Researcher: The target is a (2Fe-2S) ferredoxin domain-containing protein from Bradymonadales, possibly just one domain of it: MKPVDTSFCLAHLLVCVNERHGSSLPSCANKDAEAIYQRLRDWIEAHGMLSRIWLTRTGCLGWCHVQGTTVAIYPQNIWYRALTLEDCDRLIAEHLEPLLR

The starting antibody Fv, numbered sequentially along each chain, is: VH: EVQLQESGPSLVKPSQTLSLTCSVTGDSITSNYWSWIRKFPGNKLEYMGYIGVVGFTYYHPSLKSRISITRDTSKNQYYLQLNSVTTEDTATYYCASYSGKVWGAGTTVTVSS VL: DIVLTQSPATLSVTPGDSVSLSCRASQSVYSALHWYQQKSHESPRLLIKYADKLVSGIPSRFSGSGSGTDFTLSINSVETEDFGMYFCQQTLKLPYTFGGGTKLEIK

Structure prediction before any mutation:
Amino acid sequence: MKPVDTSFCLAHLLVCVNERHGSSLPSCANKDAEAIYQRLRDWIEAHGMLSRIWLTRTGCLGWCHVQGTTVAIYPQNIWYRALTLEDCDRLIAEHLEPLLR
Amino acid sequence: EVQLQESGPSLVKPSQTLSLTCSVTGDSITSNYWSWIRKFPGNKLEYMGYIGVVGFTYYHPSLKSRISITRDTSKNQYYLQLNSVTTEDTATYYCASYSGKVWGAGTTVTVSS
Amino acid sequence: DIVLTQSPATLSVTPGDSVSLSCRASQSVYSALHWYQQKSHESPRLLIKYADKLVSGIPSRFSGSGSGTDFTLSINSVETEDFGMYFCQQTLKLPYTFGGGTKLEIK
């Protein structure tokens, strides 16, 4: 196995898009999970950070919620559950915009 | 309660620079994203750009060569500069919070010789 | 750029009528679609955010529905204060864009 140098990555955002259709169990993803991914990608691209801020769609991250999706940020180890599309601007302001300095 | 108010000239000559000020009360300029939006004759709205929490800006691609959005945190104000204006820049200019919850009253700017 | 097409361009109604205004996006904006009202000589007023979320302080006769590319603003029992322009806006992808508007006028 060969190690990968990740020092170029300022943050890696993991966005749960896991769906459970036809189930009474909560899902990490809701109708907005893909929209959250797309909004975050658009912001990262518009600010020229595609190589420094990584973004990945994931399956279940273990914090499913009916009101929104789970997003994790590494290496900072910051976790949110029930993140809505409206919450993206706050996440960007608190965790992504400071990386532009 | 957050309030926004635009100020600046109502008449600008072609090829000059349009400069507008947005004064913000009830919130810190560094606690939010702030936008400039304009409405052309004929009710067409254009999102011009914004300034973010750390001062990073986004500009509409068609304006990018001649627009500047800046701020002065000590005055709690942010600014629009639009260079090399033509009559096609005649519009009502609004400052607004990024979410669109709060808008200034708007200022009509006419570009004419 | 994502183009938002509003229809009809003008809607003439009598107070008490219920109406629906359409906004159609050129590609999916998911739920990142917002509705504004602008009366003569006023600034725009946000009515509905994220397709269907009523903004605090807006009368409950206003409602929004839709996702993806097709969105509707509904006004149940139009009041005289509701006449004016209505715009949709998408905020999924930069540059953010507005629709051309629907004028709601008294019949």

Modeller: All structures and binding effects here are computed predictions, not measurements.

Researcher: Is binding lost with light Y30F?

Modeller: No, it's predicted to be preserved. In CDR-L1, the tyrosine rests against target E34, A35 and Q38. Phenylalanine keeps E34 and A35, so the hydroxyl seems dispensable. With no gain, the starting design remains the current lead.

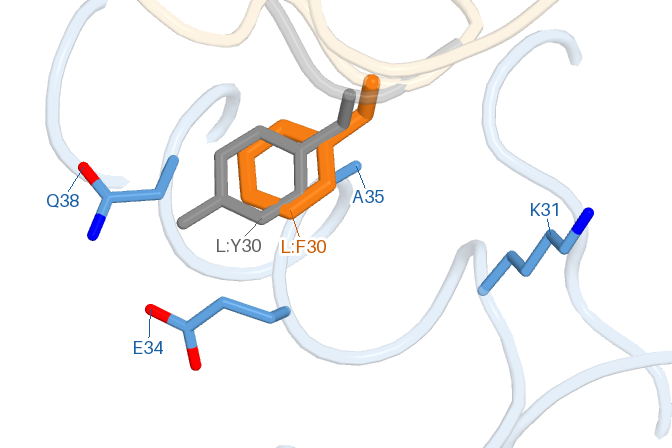
Light Y30F beside target E34, A35 and Q38, with the old side chain gray, the new one orange and target residues blue. Throughout, dashed lines are the polar contacts of just the one model drawn; the discussion ignores those that don't recur across predictions.

Researcher: Would you keep heavy Y33N+G52H or drop it?

Modeller: Drop it; predicted binding suffers badly. Heavy Y33 in CDR-H1 lies against target A93 and E97, while heavy G52 in CDR-H2 only grazes E97. This candidate has no reliable pose, and either edit could be responsible.

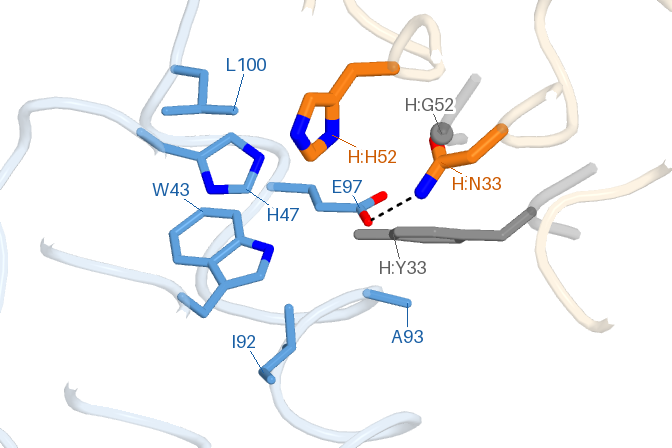
Heavy Y33N+G52H near target W43, A93 and E97.

Researcher: Does light Y30E+S31G show enhanced affinity over the current lead?

Modeller: No, predicted affinity is greatly diminished, and the placement becomes uncertain. The edits remove both the ring and light S31's hydrogen bond to target D32. Glutamate might also be repelled by target E34.

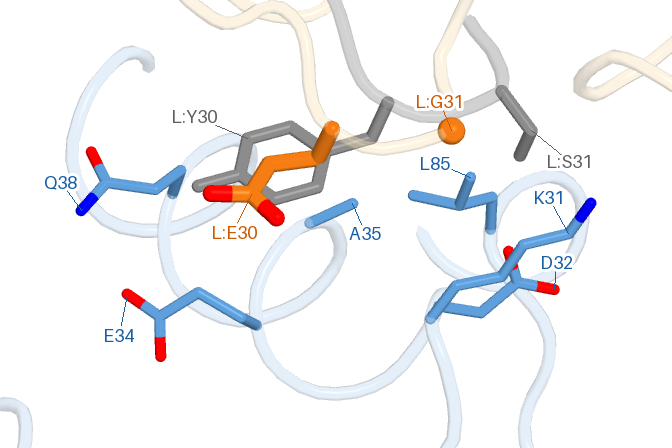
Light Y30E+S31G near target D32, E34 and A35.

Researcher: Should heavy G52T+F56L be considered a downgrade?

Modeller: Yes, a predicted downgrade. Heavy F56 in CDR-H2 touches target H47 and L100; here leucine keeps only H47, and threonine finds no stable partner. Heavy Y50 loses its hydrogen bond to target H47, and the heavy V53 and V54 backbones lose theirs to target E97. New light-chain backbone bonds apparently don't compensate.

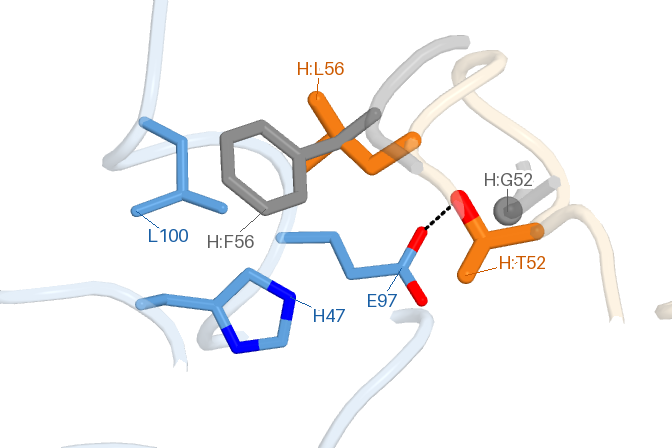
Heavy G52T+F56L with target H47, E97 and L100.

Researcher: In what direction, if any, would heavy Y33K+Y98T move binding?

Modeller: It stays put in the predictions, so the current lead stands. Lysine forms a salt bridge with target E97 but sits near the like-charged target R39. In CDR-H3, threonine gives up heavy Y98's hydrogen bond to R39 and its contact with target D89. Gains and losses may cancel.

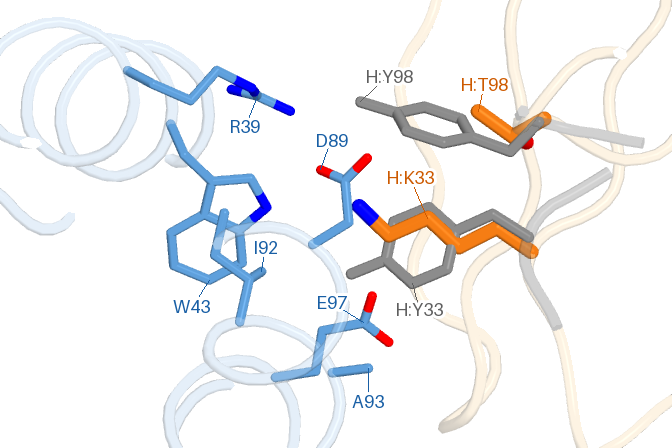
Heavy Y33K+Y98T with target R39, D89 and E97.

Researcher: Is binding lost with light Y30D?

Modeller: Yes, predicted binding declines sharply, with no dependable pose. A short acid probably cannot cover the target helix as the ring does, and it brings negative charge toward target E34.

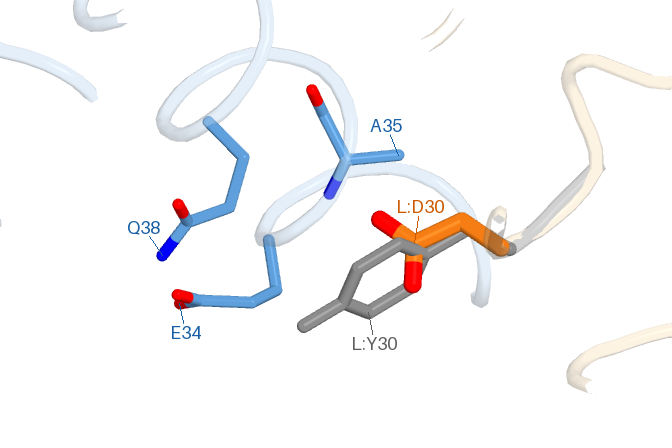
Light Y30D overlaid on the earlier design's pose, beside target E34, A35 and Q38.

Researcher: Would you keep heavy G52A?

Modeller: Drop it; modelled binding suffers severely and the pose is unresolved. Glycine's faint contact with target E97 doesn't explain that. Perhaps the loop needs glycine's backbone freedom, or has no room for even a methyl group.

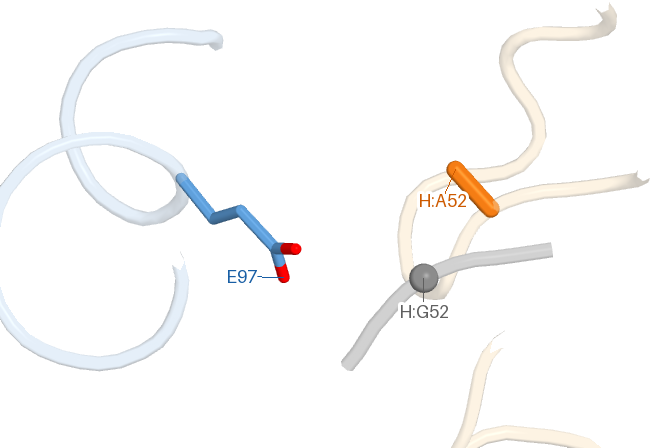
Heavy G52A next to target E97.

Researcher: Does light Y30L enhance affinity?

Modeller: No, computed affinity is much diminished, and no convincing pose emerges. Since phenylalanine is tolerated, the surface around target E34 and A35 seems to want a flat aromatic ring, beyond mere hydrophobicity.

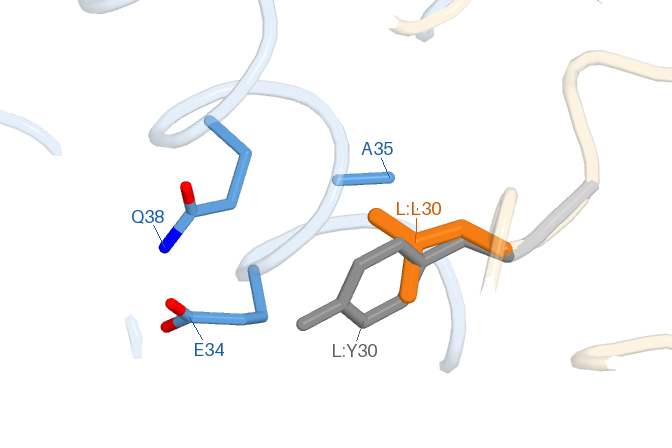
Light Y30L overlaid on the earlier design's pose, beside target E34, A35 and Q38.

Researcher: Is heavy F56L alone a downgrade?

Modeller: No, a predicted upgrade, and it becomes the current lead. Leucine keeps target H47 and L100 and adds W43 and E97, perhaps because its branched shape nestles better than the ring. That points to heavy G52T as the liability in the earlier pair.

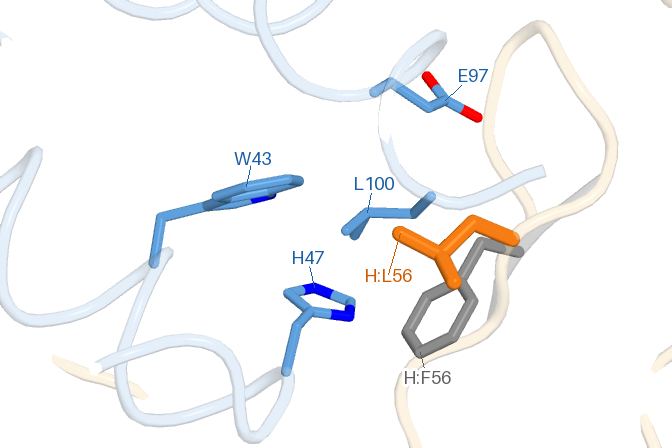
Heavy F56L among target W43, H47, E97 and L100.

Researcher: Which way would heavy Y58N with light Y30N+K93R move binding?

Modeller: Steeply downward in the predictions, leaving no trustworthy pose. Heavy Y58 in CDR-H2 normally leans on target A46, and light K93 in CDR-L3 on target D42. Losing the light Y30 ring is a plausible cause, but the edits aren't separated.

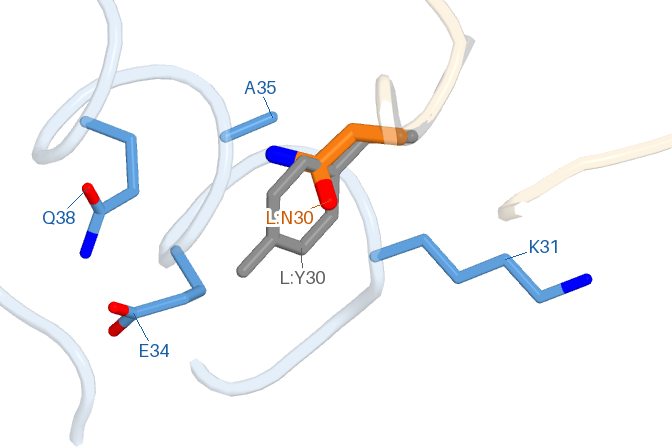
Light Y30N overlaid on the earlier design's pose, near target E34, A35 and Q38.

Researcher: Is binding lost with heavy Y33W+V54I?

Modeller: No, a gain is predicted, making this the current lead. Tryptophan keeps the current lead's contact with target A93 and hydrogen bond to E97, and reaches target W43 and I92. Isoleucine retains the backbone bond to E97, adds one to target R101 and extends to P98. Heavy Y50 and Y98 also gain hydrogen bonds to target W43 and D89, respectively. Both larger side chains plausibly bury more nonpolar surface, though neither can take sole credit.

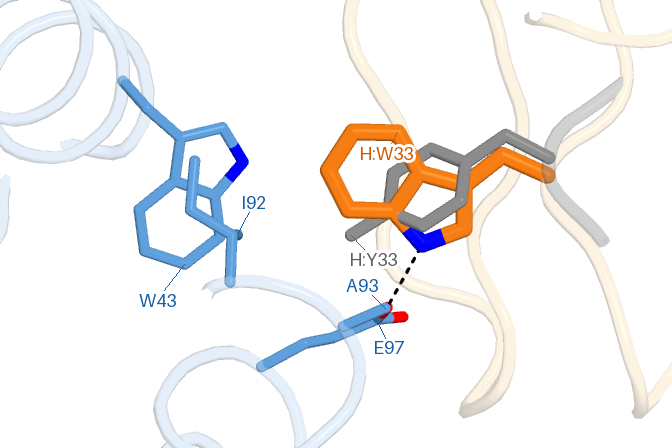
Heavy Y33W against target W43, I92, A93 and E97.

Researcher: Would you keep heavy W33R+L56H?

Modeller: Drop it; binding is expected to suffer greatly. Arginine forms a salt bridge with target D89 but abandons W43, I92, A93 and E97. Histidine keeps only target L100, and heavy I54 loses its backbone bond to E97. The new charge pair seems a poor trade for that packing.

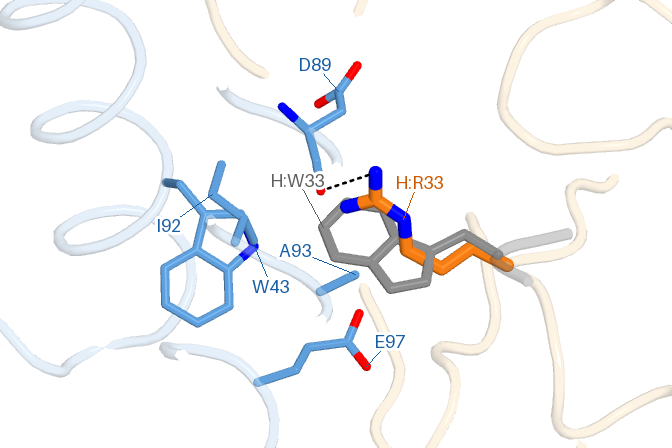
Heavy W33R with target W43, D89, I92 and E97.

Researcher: Does light Y50P enhance affinity?

Modeller: No, predicted affinity is strongly diminished. This CDR-L2 tyrosine covers target L85 and E86, whereas proline reaches only L85. The neighboring framework residue, light K49, loses its salt bridge to E86, and heavy Y98 its bond to target D89. Proline may distort the backbone as well as shrink the contact.

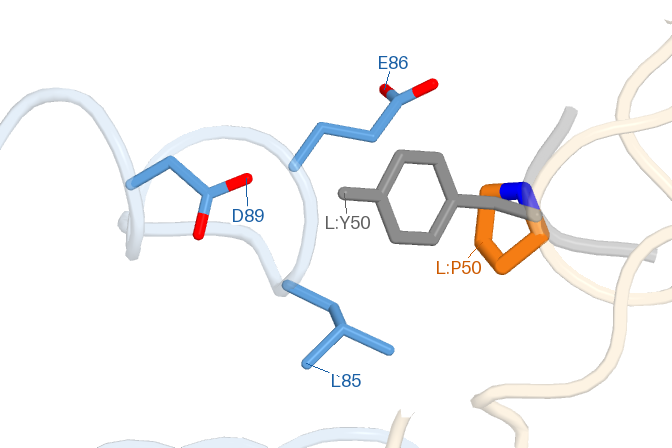
Light Y50P near target L85, E86 and D89.

Researcher: Is heavy G52S with light Y96R a downgrade?

Modeller: Yes, a computed downgrade. Serine hydrogen-bonds to target E97, but heavy W33 and the heavy V53 backbone lose their bonds to it. In CDR-L3, light Y96 packs against and hydrogen-bonds to target R39; arginine leaves that like-charged partner and merely brushes target D89. Both edits may contribute.

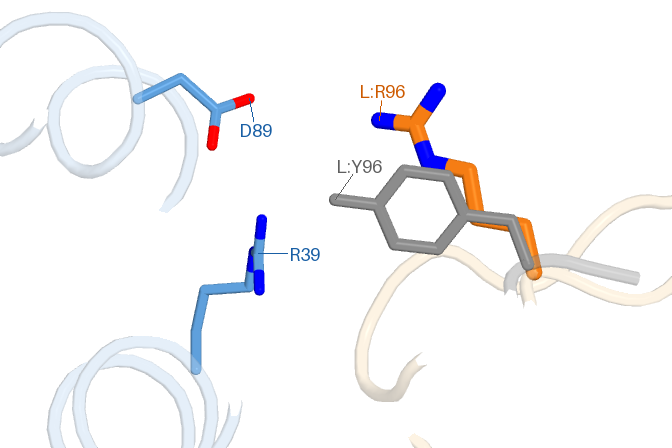
Light Y96R near target R39 and D89.

Researcher: Which way would heavy L56S+Y98N with light S31A move binding?

Modeller: Upward in the predictions, and this becomes the current lead. Serine trades leucine's broad packing for a hydrogen bond to target E97. Asparagine surrenders the tyrosine's bonds to target R39 and D89, and alanine gives up the bond to target D32. Meanwhile heavy W33 gains contact with D89, and heavy V53 with target A93. Smaller side chains may let the heavy loops settle more snugly, but the contacts don't fully explain the gain or single out an edit.

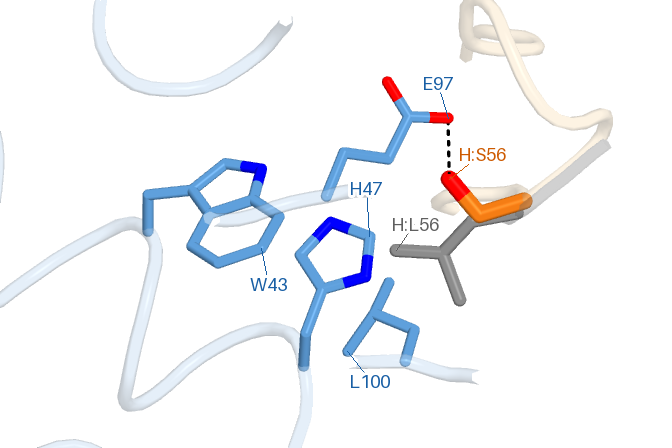
Heavy L56S with target W43, H47, E97 and L100.

Researcher: Is binding lost with light Y30N+Y96F?

Modeller: Yes, predicted binding declines. Asparagine keeps only target A35. Phenylalanine still lies against target R39 but lacks the hydroxyl to bond with it. Heavy W33 also loses its contact with target A93 and its bond to E97, suggesting the disturbance spreads across the interface.

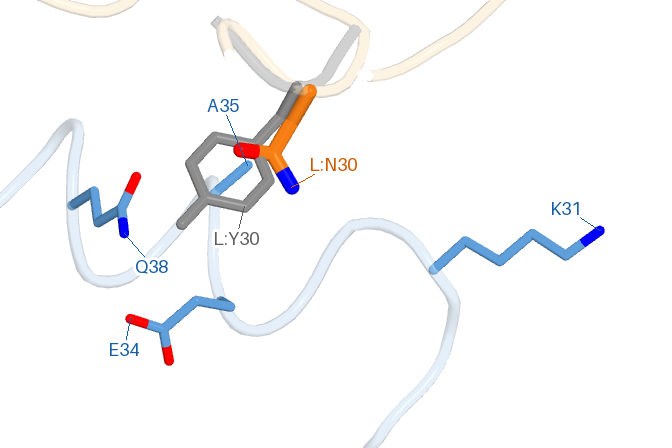
Light Y30N near target E34, A35 and Q38.

Researcher: Would you keep light A31F+K49H+Y50H?

Modeller: Drop it; modelled binding suffers badly. Light H50 still covers target L85 and E86, but light H49, probably mostly uncharged, loses the E86 salt bridge. The bulky phenylalanine only skims target K31, D32 and L85. Heavy W33 also comes away from target W43, I92 and A93.

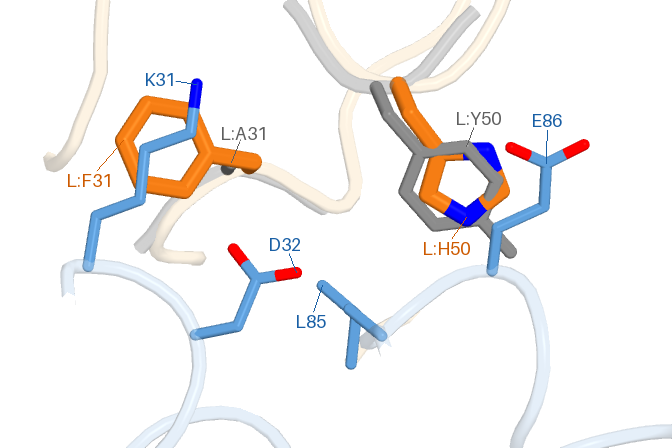
Light A31F+Y50H near target K31, D32, L85 and E86.

Researcher: Does light Y30L+K49P enhance affinity?

Modeller: No, predicted affinity is far lower. Leucine keeps target E34 and A35 but not Q38, and proline forfeits the salt bridge to target E86. Despite some new contacts elsewhere, heavy W33 again leaves target W43, I92 and A93. Light Y30L is already harmful alone, so proline's share is unclear.

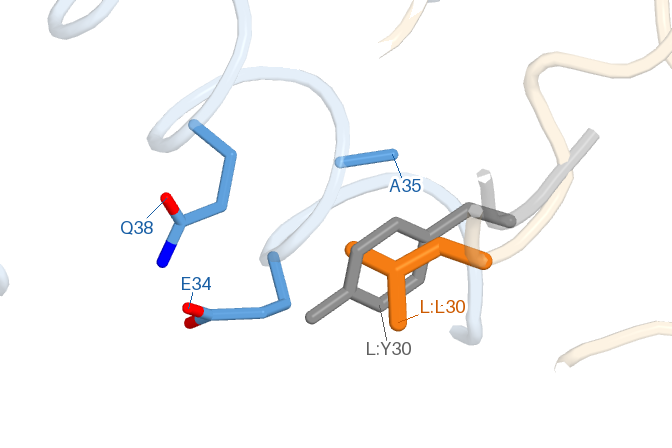
Light Y30L beside target E34, A35 and Q38.

Researcher: Which design is best overall?

Modeller: The one carrying heavy Y33W+V54I+F56S+Y98N and light S31A. It is predicted to bind far better than the start, with a confidently modelled interface: VH: EVQLQESGPSLVKPSQTLSLTCSVTGDSITSNWWSWIRKFPGNKLEYMGYIGVIGSTYYHPSLKSRISITRDTSKNQYYLQLNSVTTEDTATYYCASNSGKVWGAGTTVTVSS VL: DIVLTQSPATLSVTPGDSVSLSCRASQSVYAALHWYQQKSHESPRLLIKYADKLVSGIPSRFSGSGSGTDFTLSINSVETEDFGMYFCQQTLKLPYTFGGGTKLEIK

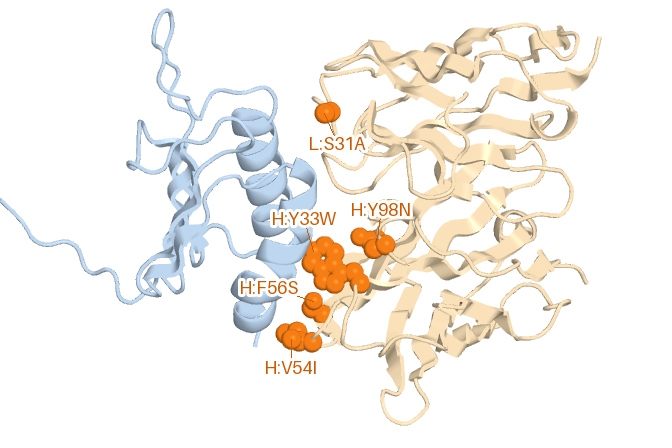
The final complex, with the target pale blue, the binder pale orange and side chains that differ from the start as orange spheres.

Researcher: What does this target want from a binder?

Modeller: The predictions favor tryptophan at heavy 33, spanning target W43, D89, I92 and A93. Target E97 is a hydrogen-bonding hub for that tryptophan, heavy S56 and the backbones of heavy V53 and I54. Heavy I54 adds branched packing against target P98 and R101, and heavy Y50 bonds to target W43 and H47. Heavy 56 does well with leucine, or with serine alongside heavy Y98N and light S31A.

On the light chain, they favor an aromatic ring at 30 against target E34 and A35, lysine at 49 for target E86, tyrosine at 50 over target L85 and E86, and tyrosine at 96 for target R39. Light K93 and L94 meet target D42.

They argue against replacing heavy G52, putting acidic or aliphatic residues at light 30, introducing proline at light 50, or giving up heavy W33's packing for a salt bridge.